Engineer: The target is a fungal 6-O-methylguanine-DNA methyltransferase: MPKIPTDEQLTFHYAVYSKILQIPKGHVTSYGQISRLIHCPRNARQVGMSLKHMDYYVEFLRDTNGDQIFDLSLIPWWRVINSQGTISKRDTDQAVLRQVQRLTDEDVEVEKFDWTSRSRPPSSWTPYHVDFQRYGWFPEVEDEDEEENDHTQIKVEDTGELD

The starting design is a 78-residue minibinder: SKKKKKKLKKEIKKLEKEFKKNKNMSPRKFVVKDTQKMLEKFMPKKTARRFAKMLYAVSDGNPEKAFKRLAEVLLTLM

Structure prediction before any mutation:
Amino acid sequence: MPKIPTDEQLTFHYAVYSKILQIPKGHVTSYGQISRLIHCPRNARQVGMSLKHMDYYVEFLRDTNGDQIFDLSLIPWWRVINSQGTISKRDTDQAVLRQVQRLTDEDVEVEKFDWTSRSRPPSSWTPYHVDFQRYGWFPEVEDEDEEENDHTQIKVEDTGELD
Amino acid sequence: SKKKKKKLKKEIKKLEKEFKKNKNMSPRKFVVKDTQKMLEKFMPKKTARRFAKMLYAVSDGNPEKAFKRLAEVLLTLM
């Protein structure tokens, strides 16, 4: 059972889901780009954890009427992939294929590399790749004119989620 | 508690009125500063400033949306 999130963790998750909803249909971005867009540039891993446990965290994010702020079925989690353009390994091969299917449903071309016939990257990657030049969404980070240069990592990691 | 939620809603409405009265200020700097002040009640100052920038960034540069998102977050935190 995951631990109850702290105030900082809930605020972080709110921003993650809010930004991911802005990814246009038929496009992909990286975990790192999401973290930069929410001004948490060192928290790409925590963006991944927000998505992994999305159905748990949205239960805590409610409006003044007590209704969930985010519709779980509408958050386009499948549009977020690693910075190399590769769909990341997941707990099961089926979870990877579900992400592939969601992207294909949006007319995003997902290439599958044949690892038996060529050199390939480390075992932490899947063979599924998306061309960022065609499908990437990497808008500028607009809050750059603030002069304080704070790159410290926000402690939003829920260690109970890694068991 | 219901008391904290009611007090919070009043404070957010006060901030919105102050913003509407203030025609000469940069909307971004004003909203981020006020958002930070409210978030400091729940987190350290540096973290509150980062989240205030974050909430404005996800509000499409719209101050009224930013105050709405602030209200949603703060009510969730209570």
């Amino acid at each position: 059972m995951p631990k109850i999130p702290t105030d900082e963790q809930l605020t972080f998750h709110y921003a993650v889901y809010s930004k991911i909803l802005q990814i246009p249909k038929g496009h992909v971005t990286s975990y790192g780009q999401i973290s930069r867009l929410i001004h948490c540039p060192r928290n790409a891993r925590q963006v991944g954890m927000s998505l992994k446990h999305m159905d748990y965290y949205v239960e805590f994010l409610r409006d003044t009427n007590g209704d969930q702020i985010f519709d779980l079925s509408l958050i386009p989690w499948w549009r977020v992939i690693n910075s190399q353009g590769t769909i990341s390994k997941r707990d099961t091969d089926q979870a990877v294929l579900r992400q592939v299917q969601r992207l294909t449903d949006e007319d995003v071309e997902v290439e599958k590399f044949d690892w038996t016939s060529r050199s390939r990257p480390p075992s932490s990657w899947t063979p599924y790749h998306v061309d960022f030049q065609r499908y990437g969404w990497f808008p500028e980070v607009e809050d750059e004119d603030e002069e304080e240069n704070d790159h410290t990592q926000i402690k939003v990691e829920d260690t109970g989620e890694l068991d | 508690s219901k008391k904290k939620k009611k007090k919070l809603k009043k404070e957010i409405k006060k901030l919105e009125k102050e913003f509407k009265k203030n025609k000469n200020m940069s909307p971004r700097k004003f909203v981020v500063k006020d958002t930070q002040k409210m978030l400091e009640k729940f987190m350290p100052k540096k973290t509150a400033r980062r989240f205030a920038k974050m909430l404005y960034a996800v509000s499409d540069g719209n101050p009224e949306k930013a105050f709405k998102r602030l209200a949603e977050v703060l009510l969730t935190l209570m």

How does it sit?

Analyst: Every structure and binding outcome here comes from computation, with nothing measured. The binder's third and fourth helices lie against a target helix bearing T11, Y14 and A15. Binder F51, M54, L55 and V58 supply nonpolar packing, R69 and E72 hydrogen-bond to target Y14, and R50 reaches the target's acidic tail.

Engineer: Is binding enhanced by the M43G, A57L, D60P variant?

Analyst: No, it is predicted to be diminished. Binder M43 rests against target E8, while A57 and D60 only graze the target. The variant has no reliable placement. Glycine loosens a loop and proline constrains one, so backbone changes may matter, but no substitution can be singled out.

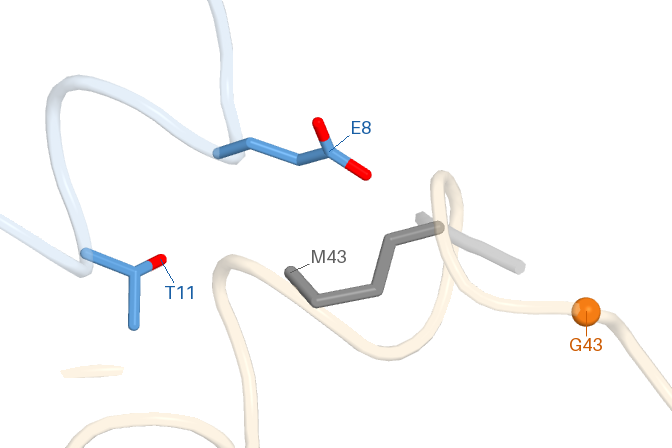
M43G overlaid on the starting pose near target E8 and T11, with the old side chain gray, the new one orange and target residues blue. These views use one predicted model apiece and draw its polar contacts as dashes; the text follows the consensus of the predictions, so the two can differ.

Engineer: What would you anticipate from R50K?

Analyst: Essentially no change in predicted binding. Arginine forms a salt bridge with target D150, hydrogen-bonds to T152 and lies against H39, C40 and I154. Lysine touches only C40, but binder M54, A57 and V58 gain contacts, which may compensate. The starting design remains the incumbent.

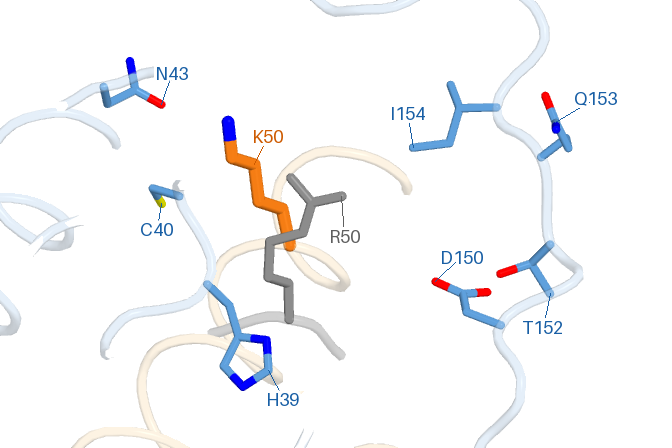
R50K near target C40, D150 and T152.

Engineer: Sort M54F: stronger binder, weaker binder, or no change?

Analyst: Weaker, in the prediction. Methionine fits among target T11, A15 and I38, and with phenylalanine no dependable pose emerges. A rigid ring is probably too bulky for that space.

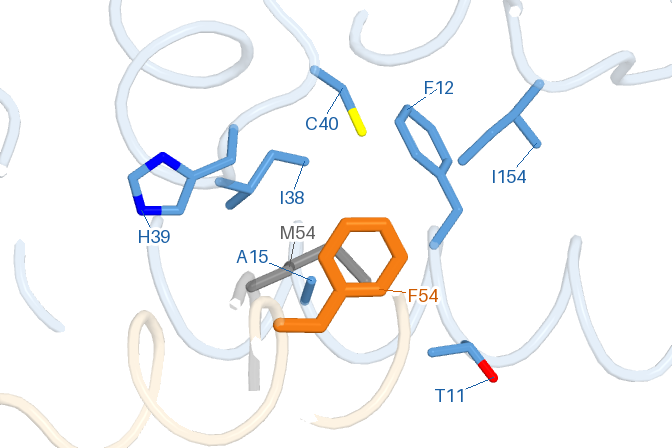
M54F among target T11, A15 and I38.

Engineer: F42N, K53Y and V58N together: keep or toss?

Analyst: Toss; modelled binding worsens. In the incumbent, F42 touches target D7, K53 touches H39, and V58 lies against S18 and K19. The variant's placement is uncertain. Two hydrophobic side chains become polar, which could cost packing, though the effects are not separable.

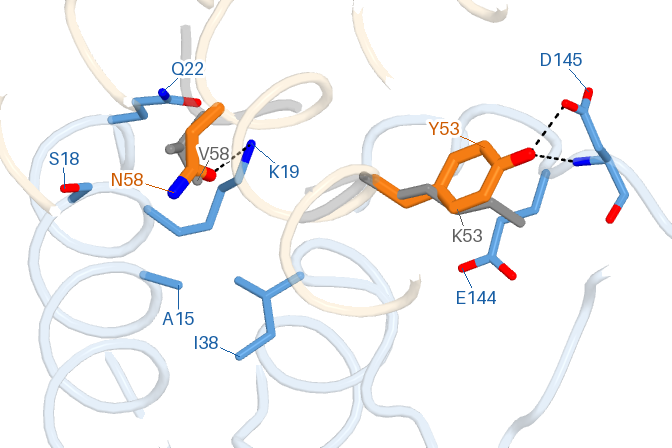
K53Y and V58N with target S18, K19 and I38.

Engineer: Does E16K enhance binding?

Analyst: Yes, it is predicted to, and this variant becomes the incumbent. Neither residue at this first-helix position holds a steady target contact, and small gains and losses elsewhere offer no clear explanation. Replacing a negative charge with a positive one might suit the acidic target from a distance.

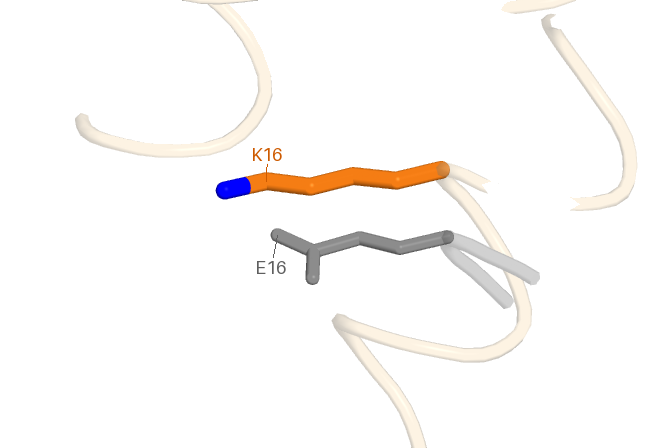
E16K, with no target residue close enough to draw.

Engineer: What outcome would you expect from K5Y, M54I and L77H?

Analyst: A predicted decline. Binder K5 hydrogen-bonds to target T64, M54 nestles among T11, F12, A15 and I38, and L77 leans on D7 and L10. Three separate patches change and no trustworthy pose results, so the cause stays open.

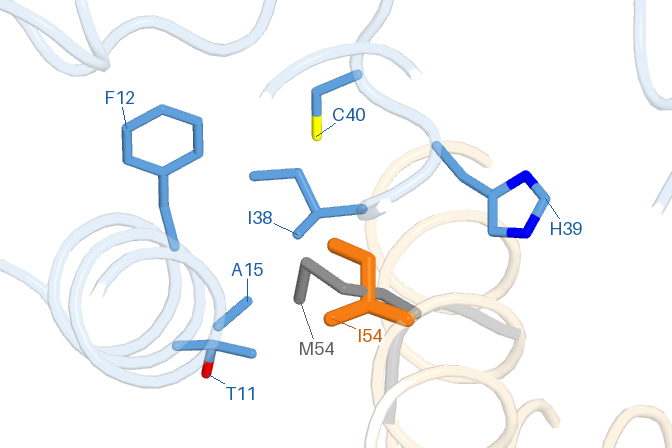
M54I near target T11, F12, A15 and I38.

Engineer: Which bin for R49H with V58Q?

Analyst: A much weaker binder, by prediction. Binder R49 pairs with target D145, and V58 sits against A15, S18 and K19. The variant cannot be placed with confidence. Mostly neutral histidine is a poor salt-bridge partner, and glutamine brings a polar group to a packing site; either could hurt.

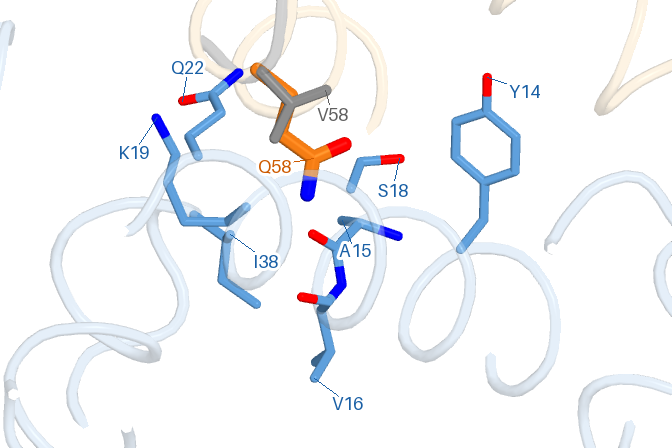
V58Q overlaid on the incumbent's pose near target A15, S18 and K19.

Engineer: T76I: keep or toss?

Analyst: Keep; computed binding improves, making this the incumbent. Threonine touches target L61 and hydrogen-bonds to the backbone of R62. Isoleucine gives up that bond but packs against Y14, L61 and I69. Filling this hydrophobic patch appears to be worth more than the polar contact.

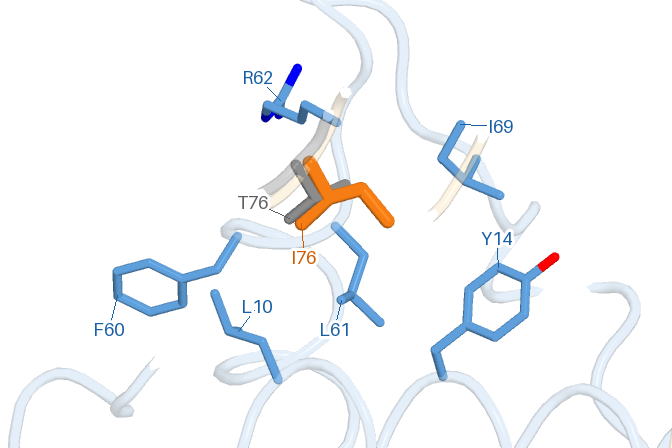
T76I among target Y14, L61, R62 and I69.

Engineer: Is binding enhanced by K46E, F51L and M54L?

Analyst: No, it is predicted to be greatly diminished. Binder F51 lies across target E8, T11 and I154 beside M54, while K46 just brushes D150. No reliable pose remains. Reshaping neighboring core contacts may spoil the fit, and glutamate may be repelled by the acidic tail.

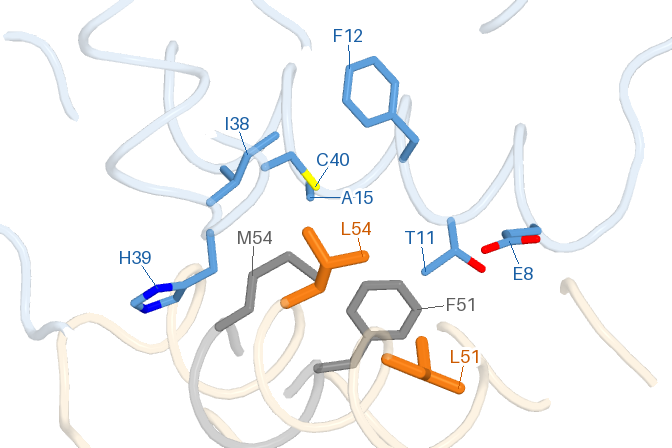
M54L and F51L near target E8, T11, A15 and I38.

Engineer: If you tried R28K, V58A and L75Q, what would you anticipate?

Analyst: Essentially no predicted change, so the incumbent stays. Position 28 loses its salt bridge to target D143. Alanine at 58 gives up side-chain packing but retains the backbone hydrogen bond to Q22. Glutamine at 75 adds hydrogen bonds to T64, which may offset those losses.

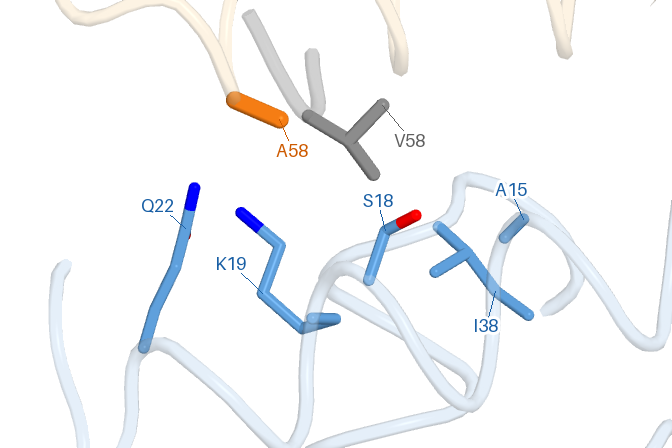
V58A near target A15, K19 and Q22.

Engineer: Sort V58I with L75V: stronger, weaker, or no change?

Analyst: A stronger binder in the model, and the new incumbent. Isoleucine at 58 trades contact with target S18 for Y14, keeping A15, K19 and the backbone bond to Q22. Valine at 75 touches D63 as well as T64. Better nonpolar packing is plausible, but the two share the credit.

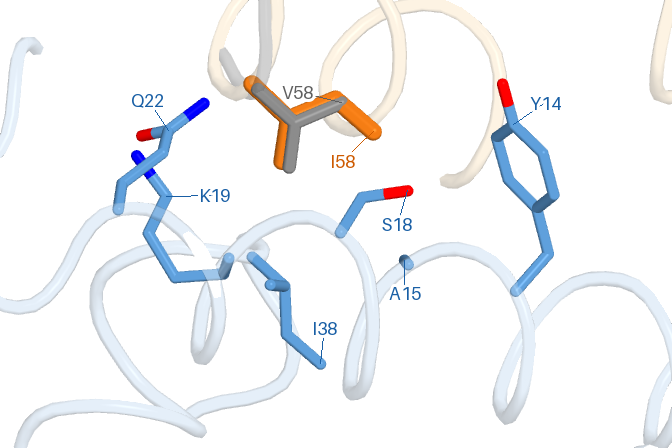
V58I with target Y14, A15, K19 and Q22.

Engineer: D60S: keep or toss?

Analyst: Either; predicted binding is about the same, and the incumbent keeps aspartate. This loop residue only skims target Q22, and serine makes no lasting contact, so there seems little to lose.

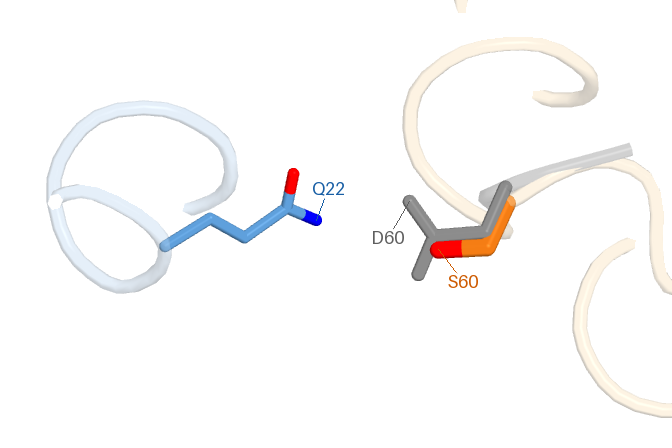
D60S near target Q22.

Engineer: Does R69Y with E72A enhance binding?

Analyst: No, the prediction is a large drop. Binder R69 and E72 both hydrogen-bond to target Y14, with R69 also bonding to S18 and E72 touching I69. The replacements still touch Y14 but lose those bonds, and binder R50 loses its salt bridge to D150. Packing alone may not satisfy the tyrosine's hydroxyl.

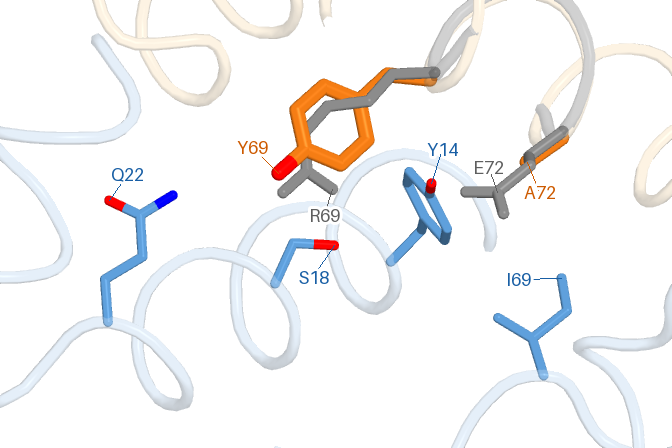
R69Y and E72A around target Y14, S18 and I69.

Engineer: What would you expect from K5Y, M54L and E72M?

Analyst: A steep decline in computed binding. Position 5 still touches target T64, but leucine at 54 loses T11, and the R50 salt bridge disappears. Methionine at 72 preserves packing on Y14 and I69 without the hydrogen bond. That bond is again a suspect, though never removed alone.

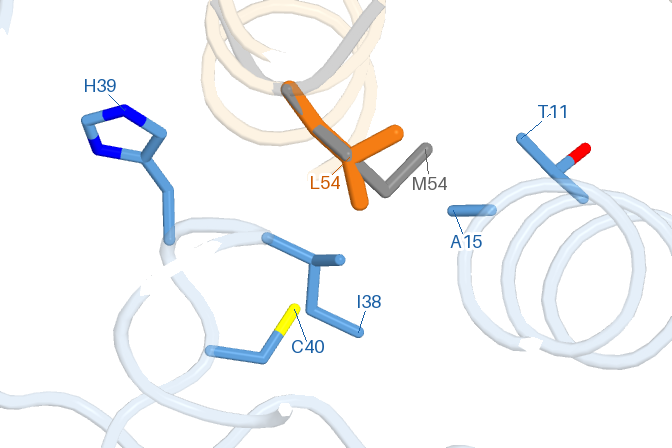
M54L near target T11, A15 and I38.

Engineer: Which bin for M54I, F67L and R69H?

Analyst: Stronger, as predicted, and it becomes the incumbent. Isoleucine at 54 leaves target T11 and A15 for I38 and C40. Histidine at 69 loses the bond to S18 but still hydrogen-bonds to Y14. Position 67 has no steady contact either way, while binder R50 and K53 gain hydrogen bonds to the tail. M54I also appears in an earlier weaker variant, so its value may depend on its companions.

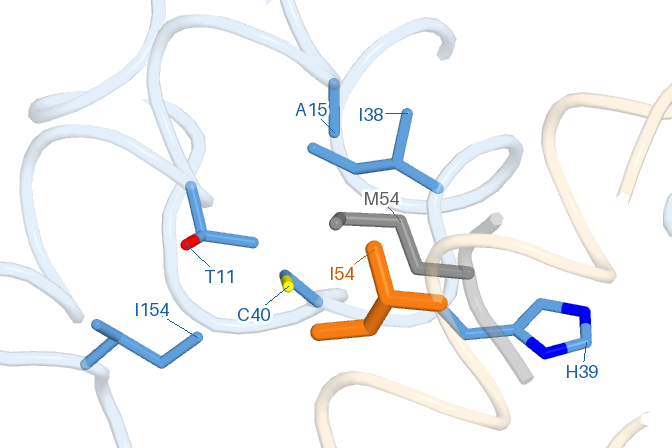
M54I near target T11, A15, I38 and C40.

Engineer: Which design comes out best?

Analyst: This incumbent, predicted to bind far better than the start, with a confidently modelled interface. It carries E16K, M54I, V58I, F67L, R69H, L75V and T76I: SKKKKKKLKKEIKKLKKEFKKNKNMSPRKFVVKDTQKMLEKFMPKKTARRFAKILYAISDGNPEKALKHLAEVLVILM

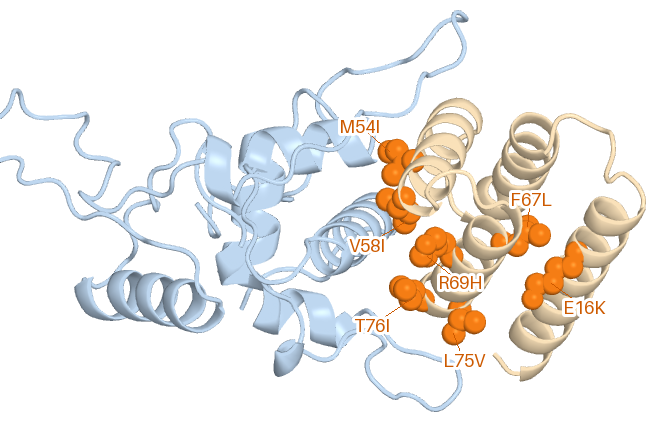
The final complex, with the target pale blue, the binder pale orange and the changed side chains as orange spheres.

Engineer: What does this target want from a binder?

Analyst: The predictions favor hydrophobic packing around target Y14, from binder L55, I58, V73 and I76, with I76 also covering L10, L61 and I69. They favor hydrogen-bond partners for that tyrosine, such as H69 and E72. Nearby, the best design keeps aromatic F51 against target T11 and F12 and aliphatic I54 against I38. Basic side chains at 49, 50 and 53 face the acidic tail, where lysine can stand in at 50.

The clearest thing to avoid is phenylalanine at 54. Leucine at 51 or 54, polar amides at 58 and nonpolar residues at 72 also accompany weaker predicted binding, though only in combination with other substitutions.